Side-chain requirements for a minibinder to a uracil-DNA glycosylase

A surface that mixes hydrophobic side chains with carboxylates poses a chemical problem: a binder must cover the nonpolar groups without leaving charges stripped of water and unpaired. The site studied here, on the type-5 uracil-DNA glycosylase from Pseudovibrio, is such a surface, and the binder is a 64-residue miniprotein that meets it with two helices. All structures and binding outcomes are computed, and none has been measured.

Target sequence: MRELHPDWHNAPVLDFGPVDASLIVVGLAPGHKGGNRTGIPFFGDFSGEMLNGALTASGFASYKDVAAPELGIEPLDVRITNVVKCMPPKNAPKPAEIRSCRPFFLDSMLVSDQTRAVVAVGRTAHEELLKAFELKLKDYPFGHNRETQLTPFLRMFSSFHCSQYNVNTRRITAEQFTAVFMRVREYLNSL

Starting binder: SSEEDLLKLVRIKRRYDRIKRKYLRLREKFFESGDDGDMEEYFKALKEFAKIQIEYYEQLKKVQ

Co-folded model of the target and the binder:
Amino acid sequence: MRELHPDWHNAPVLDFGPVDASLIVVGLAPGHKGGNRTGIPFFGDFSGEMLNGALTASGFASYKDVAAPELGIEPLDVRITNVVKCMPPKNAPKPAEIRSCRPFFLDSMLVSDQTRAVVAVGRTAHEELLKAFELKLKDYPFGHNRETQLTPFLRMFSSFHCSQYNVNTRRITAEQFTAVFMRVREYLNSL
Amino acid sequence: SSEEDLLKLVRIKRRYDRIKRKYLRLREKFFESGDDGDMEEYFKALKEFAKIQIEYYEQLKKVQ
Repeated sequence: MRELHPDWHNAPVLDFGPVDASLIVVGLAPGHKGGNRTGIPFFGDFSGEMLNGALTASGFASYKDVAAPELGIEPLDVRITNVVKCMPPKNAPKPAEIRSCRPFFLDSMLVSDQTRAVVAVGRTAHEELLKAFELKLKDYPFGHNRETQLTPFLRMFSSFHCSQYNVNTRRITAEQFTAVFMRVREYLNSL
Repeated sequence: SSEEDLLKLVRIKRRYDRIKRKYLRLREKFFESGDDGDMEEYFKALKEFAKIQIEYYEQLKKVQ
């Protein structure tokens, strides 16, 4: 019986969406209890609804059923991943565990040469992308709408996190979050 | 500059293709086996691929 370890192993947690998507969206970790089992960040919470709305408005995804948005999205040209690629089910990962899994995160960014853009949702995603590409944090401070060229072929677009707290305190609006993805669309079309 | 840059691009492209194929092969091997030794080889190949990818695209920009 191996059901105690379905999500806990050295192998990477699978991304959601096509491997050759033009855009990757990076969250911090699988969501709460349900997200750990699926490995899909943002699912089943307010942040996921915000992301699905932004992705569908910008054309990177479509709702499976417009009349029932809770059924989720079809990722058309987006892949969704998280910073923590191998995590024990019951605990937040320790720094050493994050470091040992970072190669899987880097792999997600590089496995397809069709991927030219990455959206970092929140400060931690922004900083972990810099670390994965061995860039100094002080040279690329976090900010909303900040653009960072990680390599000659991959550009990072940073956003405040789309959490309910940030929306309620007006740190970011749904329109401002969606605009990040509209900017990504403009960038990809310019290539 | 232009002929030298094109010759460098050809050499880097050959290295890039070789390193990319090795990375993808070792990646697939690890994903099938789950073995710690295979993971170590895969991680080494991934880091090598990340480096050559930057070199390749930097050189590609010089000839465009």

Both binder helices lie against a target helix bearing Pro103, Phe104, Leu106, Asp107, Leu110 and Val111. The site extends to target Asp113, Pro152 and Phe153 in loops and Thr151 in a strand. Each trial modifies the best design so far, initially the starting binder, and is compared with it.

In the first trial, p.Arg27Tyr+p.Ile54Ser makes for a much worse predicted binder. Arg27, in helix 1, forms a salt bridge with target Asp107 and lies against Val111, while Ile54, in helix 2, covers target Thr151. The variant cannot be placed reliably, and losing either the charge or the nonpolar cover could be responsible.

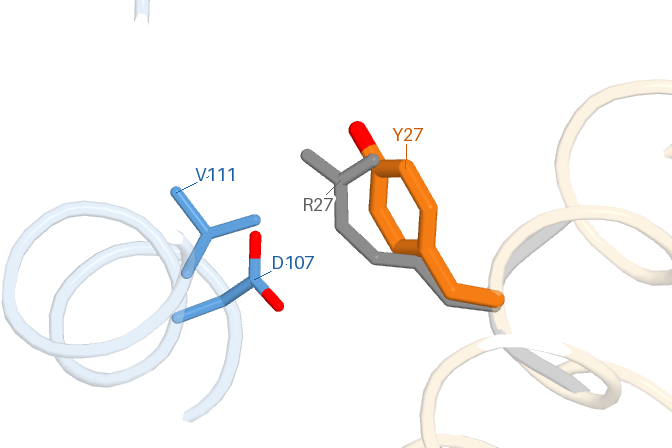
Binder p.Arg27Tyr overlaid on the earlier pose, with the old side chain gray, the new one orange and target Asp107 and Val111 blue. These views use one predicted model apiece and draw its polar contacts as dashes; the description keeps to bonds found in a majority of the models.

Carrying p.Tyr23Asp+p.Phe31Arg, the modelled complex appears far less stable. In helix 1, Tyr23 hydrogen-bonds to target Asp107 and Phe31 rests on target Pro12. Both rings give way to charged groups, and no dependable pose emerges to separate their effects.

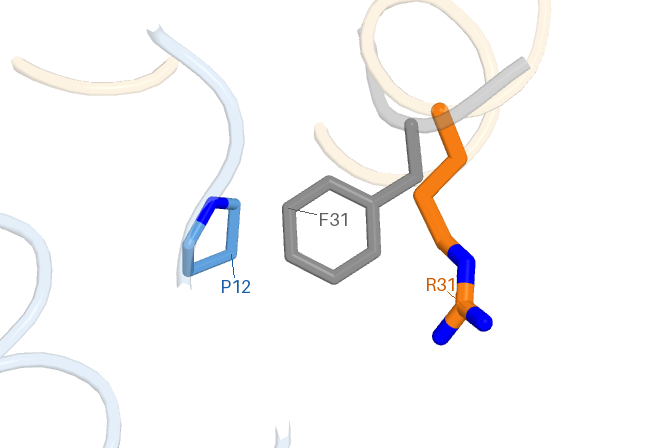
Binder p.Phe31Arg overlaid on the earlier pose beside target Pro12.

Should the binder carry p.Tyr23Glu alone, its affinity is expected to fall sharply. The pose is again uncertain, but replacing a hydrogen-bond donor with a carboxylate plausibly sets like charges together at target Asp107.

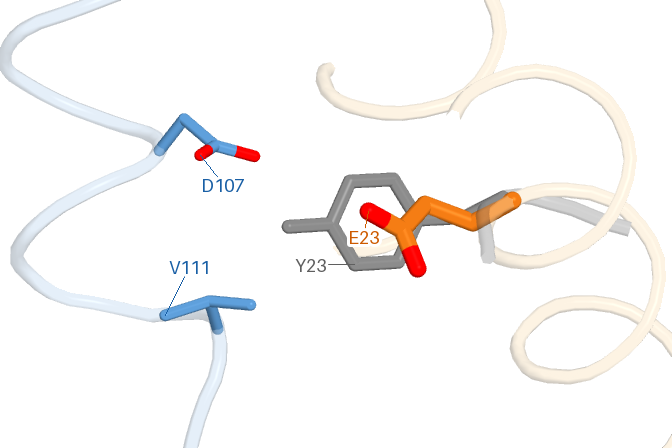
Binder p.Tyr23Glu overlaid on the earlier pose near target Asp107 and Val111.

By the model's reckoning, p.Phe30Tyr+p.Lys61Asn gives a stronger binder. Tyr30, in helix 1, keeps the aromatic contact with target Phe104, and Asn61, in helix 2, grazes target Pro152 as lysine did. Binder Ile54 now also reaches Pro152. These modest changes do not reveal which substitution helps, and both are carried forward.

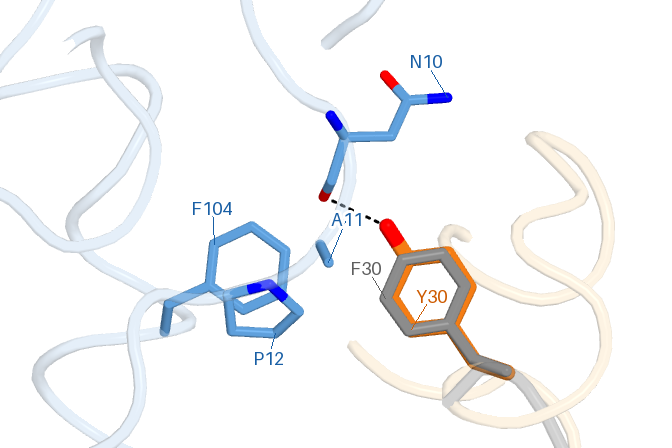
Binder p.Phe30Tyr with target Asn10, Ala11, Pro12 and Phe104.

The predicted effect of p.Arg27Asn on binding is a large reduction, and the variant has no trustworthy pose. Neutral, short asparagine cannot reproduce arginine's salt bridge to target Asp107 and probably falls short of Val111, suggesting that charge, reach or both matter here.

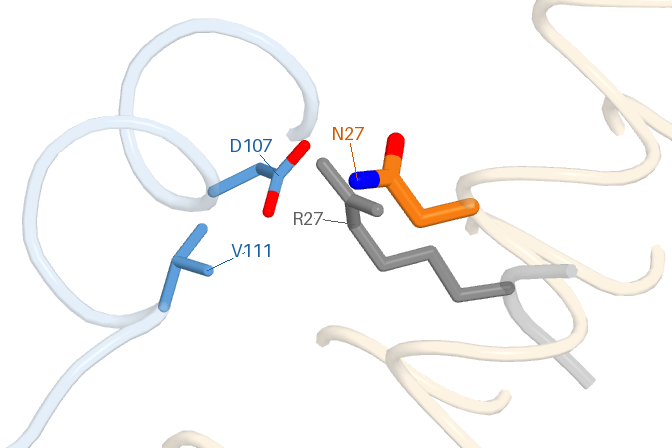
Binder p.Arg27Asn near target Asp107 and Val111.

Against the target, p.Tyr42Phe makes for a better predicted binder. This helix 2 ring still lies against target Phe104 and Asp107 but gives up its hydrogen bond to the aspartate, while binder Tyr23 gains contact with target Val111. With binder Tyr23 and Arg27 already serving Asp107, the hydroxyl may cost more to bury than it returns. Phe42 is kept.

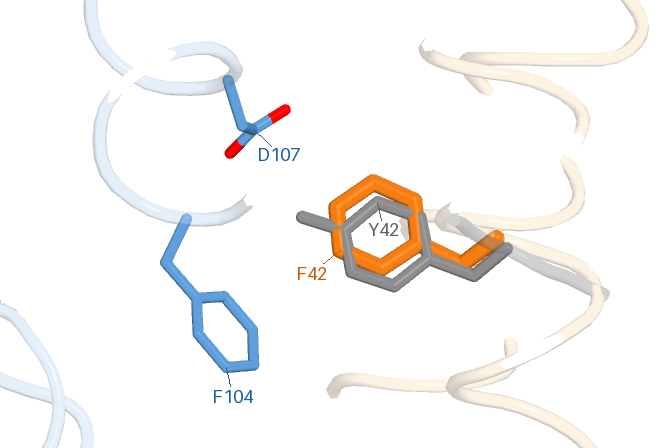
Binder p.Tyr42Phe with target Phe104 and Asp107.

With p.Phe31Tyr, the modelled complex appears about as stable as that of the best design so far. Phe31 by now only skims target Phe104 and Asp107. Tyrosine meets target Pro12 and makes a backbone-mediated hydrogen bond with His5, and binder Tyr57 reaches target Pro152. The added contacts bring no clear benefit, so Phe31 stays.

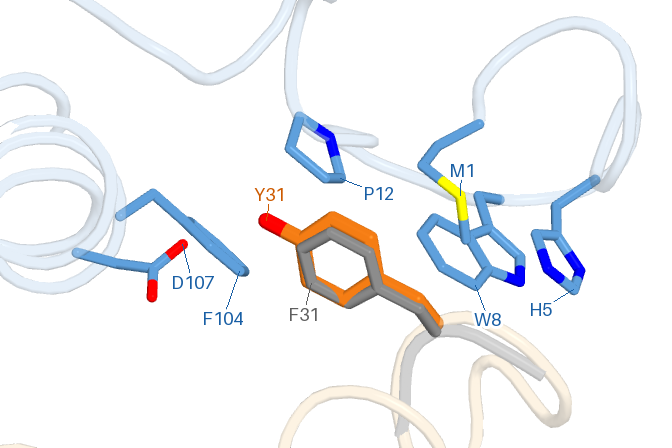
Binder p.Phe31Tyr with target Met1, His5, Trp8, Pro12, Phe104 and Asp107.

Should the binder carry p.Phe49Tyr+p.Ala50Asp, its predicted affinity drops steeply. In helix 2, Phe49 covers target Leu110, and Ala50 sits at the limit of contact with Leu106 and Leu110. No reliable pose results, perhaps because both substitutions bring polar groups to a nonpolar patch.

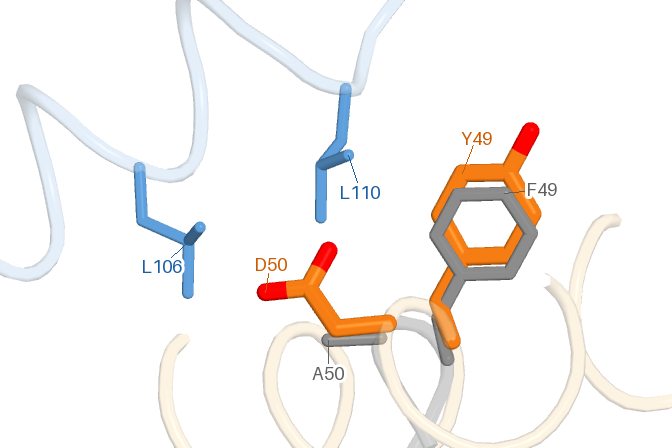
Binder p.Phe49Tyr+p.Ala50Asp overlaid on the earlier pose near target Leu106 and Leu110.

The model rates the p.Leu46Met variant a far weaker binder. Methionine retains this helix 2 position's contacts with target Pro103, Leu106 and Asp107, but binder Met39 and Phe42 both lose target Phe104. New contacts, from binder Tyr16 to target Asp113 and from binder Tyr57 to target Pro152, do not compensate. Leucine's branched shape may seat the helix better than an unbranched chain.

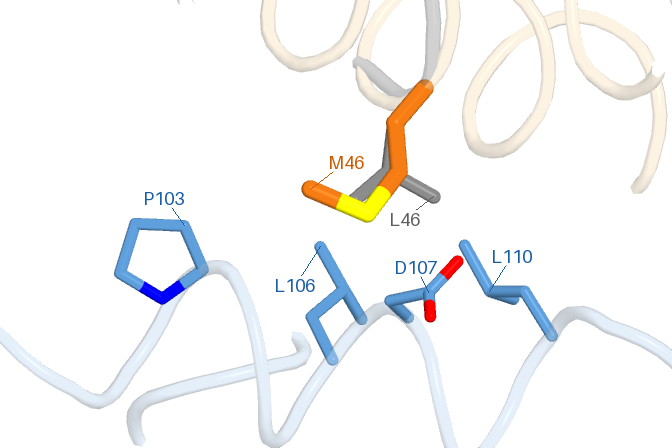
Binder p.Leu46Met with target Pro103, Leu106, Asp107 and Leu110.

The computed effect of p.Glu32Gln is essentially neutral. Neither residue at this helix 1 position holds a lasting contact with the target, which probably explains why the charge matters little. Glu32 remains.

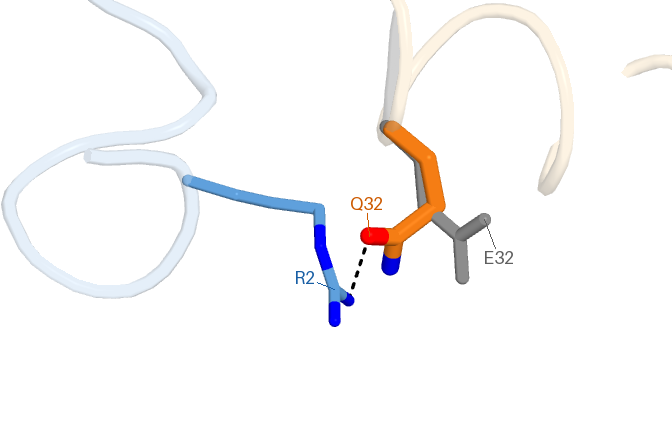
Binder p.Glu32Gln near target Arg2, with the old binder overlaid on the new pose.

The pair p.Tyr23Phe+p.Lys47Arg makes for a much poorer predicted binder, with no settled pose. Phenylalanine lacks the hydroxyl that bonds to target Asp107, whereas arginine preserves the charge of Lys47, a helix 2 residue only marginally touching target Glu134. The missing hydroxyl is the likelier cause, although this trial does not isolate it.

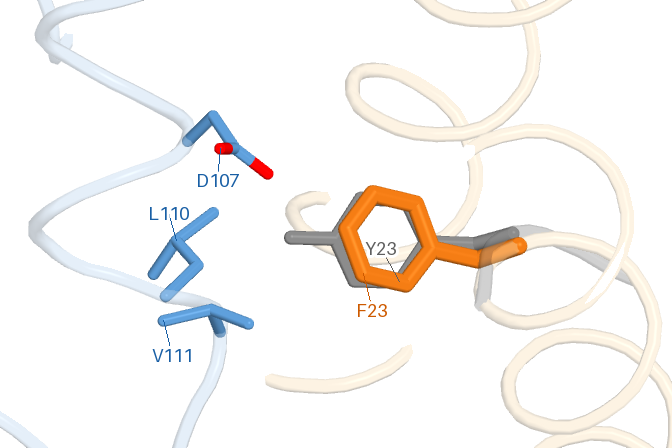
Binder p.Tyr23Phe overlaid on the earlier pose near target Asp107, Leu110 and Val111.

Carrying p.Lys47Asn+p.Ala50Arg, the complex appears much less stable in the model. Asn47 makes no persistent contact. Arg50 lies across target Leu106 and Leu110 and forms a salt bridge with Glu134, yet binder Met39 loses target Phe104. The larger residue may disturb the seating of helix 2 despite its new ion pair.

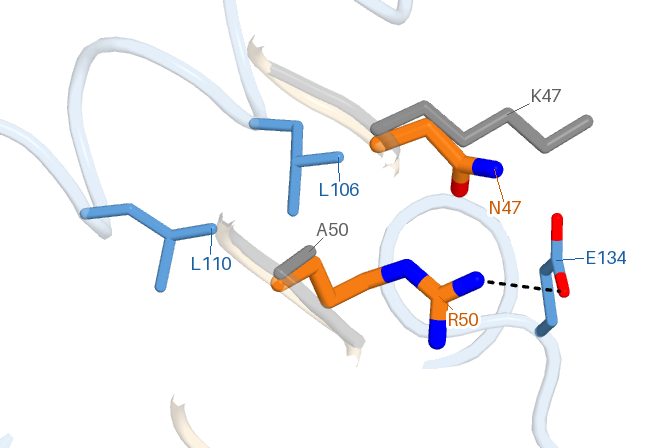
Binder p.Lys47Asn+p.Ala50Arg with target Leu106, Leu110 and Glu134.

If the binder carries p.Lys20Asn+p.Arg27Phe, its affinity is predicted to fall greatly. These helix 1 substitutions remove the cations paired with target Asp113 and Asp107, respectively, and the pose becomes indeterminate. The result fits the earlier losses at position 27, leaving the share due to position 20 unknown.

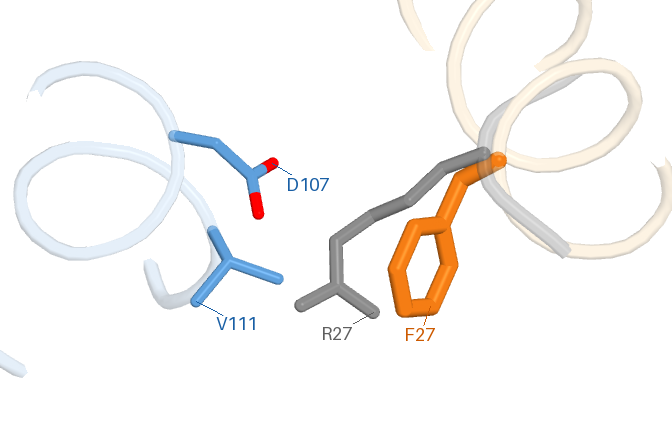
Binder p.Arg27Phe overlaid on the earlier pose near target Asp107 and Val111.

By the model's reckoning, p.Leu46Phe+p.Tyr57Leu binds far more weakly, and its placement is uncertain. Phenylalanine may fit poorly where leucine meets target Pro103, Leu106 and Asp107. Farther along helix 2, Leu57 removes the ring that lay against target Phe153, which could also contribute.

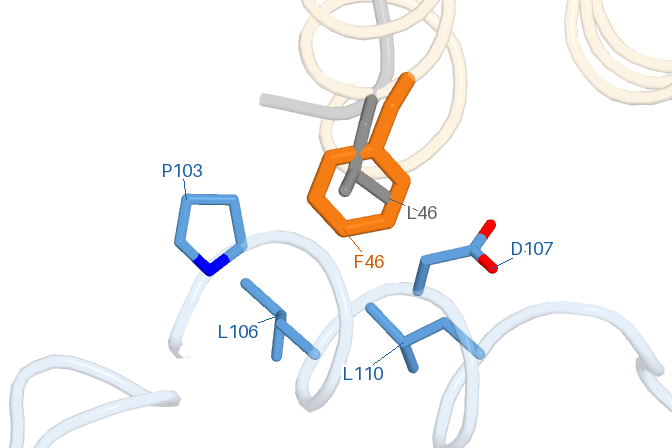
Binder p.Leu46Phe overlaid on the earlier pose near target Pro103, Leu106, Asp107 and Leu110.

The predicted effect of p.Gln53Lys+p.Glu58Ala, both in helix 2, is an improvement. Lys53 keeps glutamine's contact with target Phe153 and adds a salt bridge to Asp113 and hydrogen bonds to the backbone of Leu110 and Ser112. Ala58 rests on target Pro152, as glutamate did. Binder Tyr16 now hydrogen-bonds to target Asp113, binder Tyr57 meets target Pro152, and binder Asn61 bonds to that proline's backbone. An ammonium group suits the carboxylate and backbone oxygens at the end of the target helix, but lysine's contribution is not isolated. Both substitutions are carried forward.

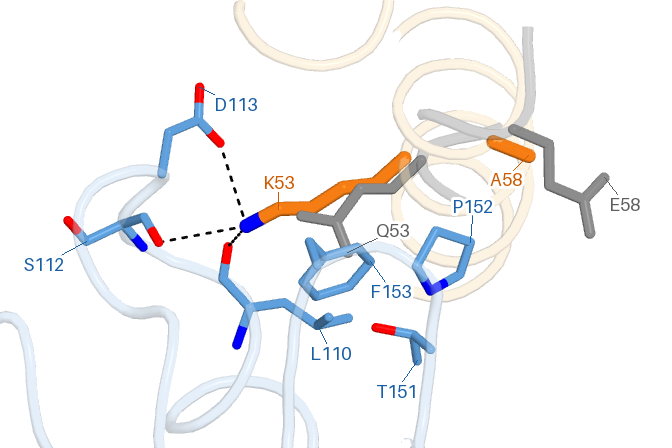
Binder p.Gln53Lys+p.Glu58Ala with target Leu110, Ser112, Asp113, Thr151, Pro152 and Phe153.

Against the target, p.Tyr23Leu+p.Ile54Leu makes for a far worse predicted binder. Leu23 cannot hydrogen-bond to target Asp107 and scarcely reaches it, while Leu54 keeps target Thr151 but loses Pro152. The binder shifts, its Arg27 no longer nestling against target Asp107 and Val111 and its Ala58 leaving target Pro152. A new hydrogen bond from binder Tyr57 to target Asp113 does not offset these losses, which either substitution could drive.

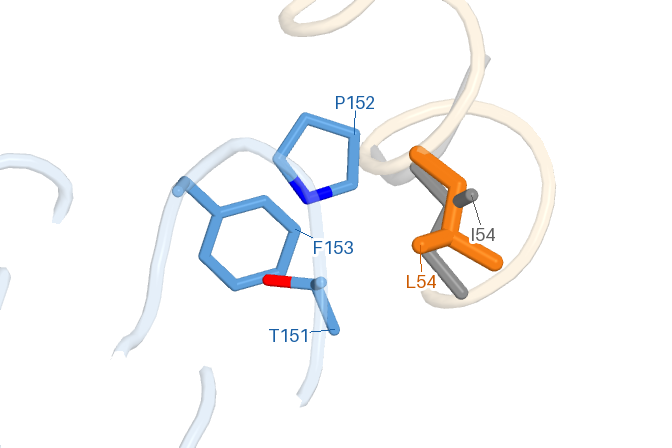
Binder p.Ile54Leu with target Thr151, Pro152 and Phe153.

With p.Lys20Ser+p.Tyr23Gln, the modelled complex appears less stable. Ser20 gives up the salt bridge to target Asp113, Gln23 only brushes target Asp107, and neither position 23 nor binder Arg27 retains its contact with target Val111. The decline is milder than in other trials at position 23, possibly because glutamine is polar yet uncharged, although the parent designs and accompanying substitutions vary.

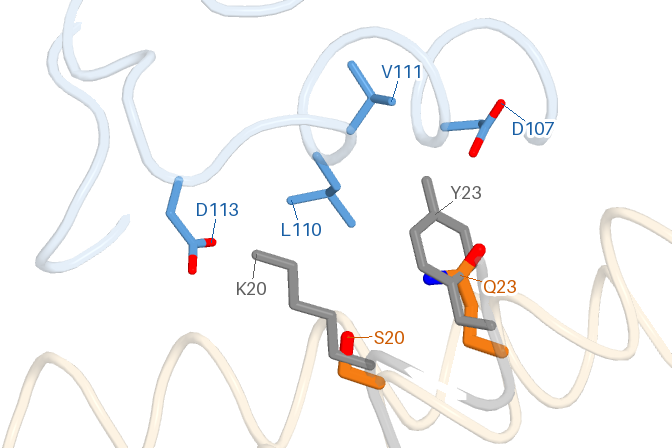
Binder p.Lys20Ser+p.Tyr23Gln with target Asp107, Leu110, Val111 and Asp113.

Should the binder carry p.Ala50Tyr+p.Lys53Asn, its expected affinity falls a long way, and no credible pose remains. Tyrosine may crowd target Leu106 and Leu110, while asparagine lacks the length and charge with which Lys53 engages target Asp113 and the nearby backbone.

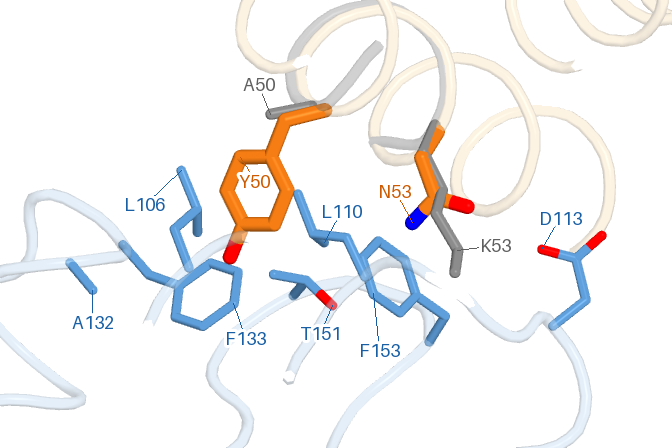
Binder p.Ala50Tyr+p.Lys53Asn overlaid on the earlier pose near target Leu106, Leu110, Asp113, Ala132, Phe133, Thr151 and Phe153.

The best design overall carries p.Phe30Tyr+p.Tyr42Phe+p.Gln53Lys+p.Glu58Ala+p.Lys61Asn. It is predicted to bind far better than the starting design, and its interface is modelled with confidence.

Final binder: SSEEDLLKLVRIKRRYDRIKRKYLRLREKYFESGDDGDMEEFFKALKEFAKIKIEYYAQLNKVQ

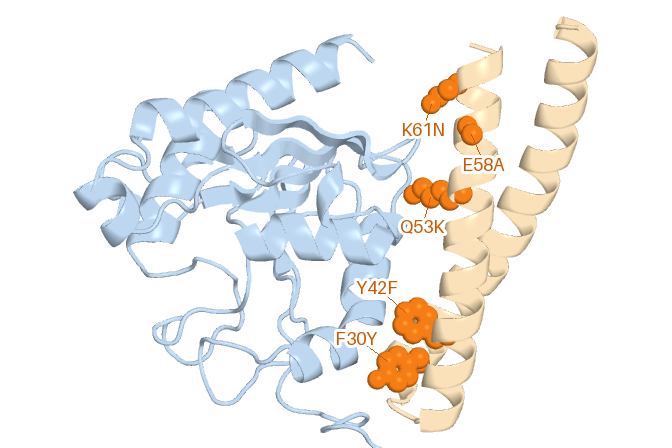
The final complex, with the target pale blue, the binder pale orange and side chains that differ from the start as orange spheres.

For this target, the predictions favor cations and hydrogen-bond donors at its aspartates: binder Tyr23 and Arg27 at target Asp107, and binder Tyr16, Lys20 and Lys53 at target Asp113. They favor nonpolar cover alongside, with binder Tyr30, Met39, Phe42 and Phe43 around target Phe104, branched Leu46 against the target helix, and binder Phe49 and a small residue at position 50 by target Leu110. Binder Ile54, Tyr57, Ala58 and Asn61 complete the interface along target Thr151 to Phe153.

Single substitutions give the firmest evidence, favoring phenylalanine over tyrosine at binder position 42 and arguing against glutamate at 23, asparagine at 27 and methionine at 46. Paired substitutions also discourage other replacements at those last three positions, and bulk or charge at 50. Added contacts alone are a poor guide, particularly when they come with a loss of cover over target Phe104.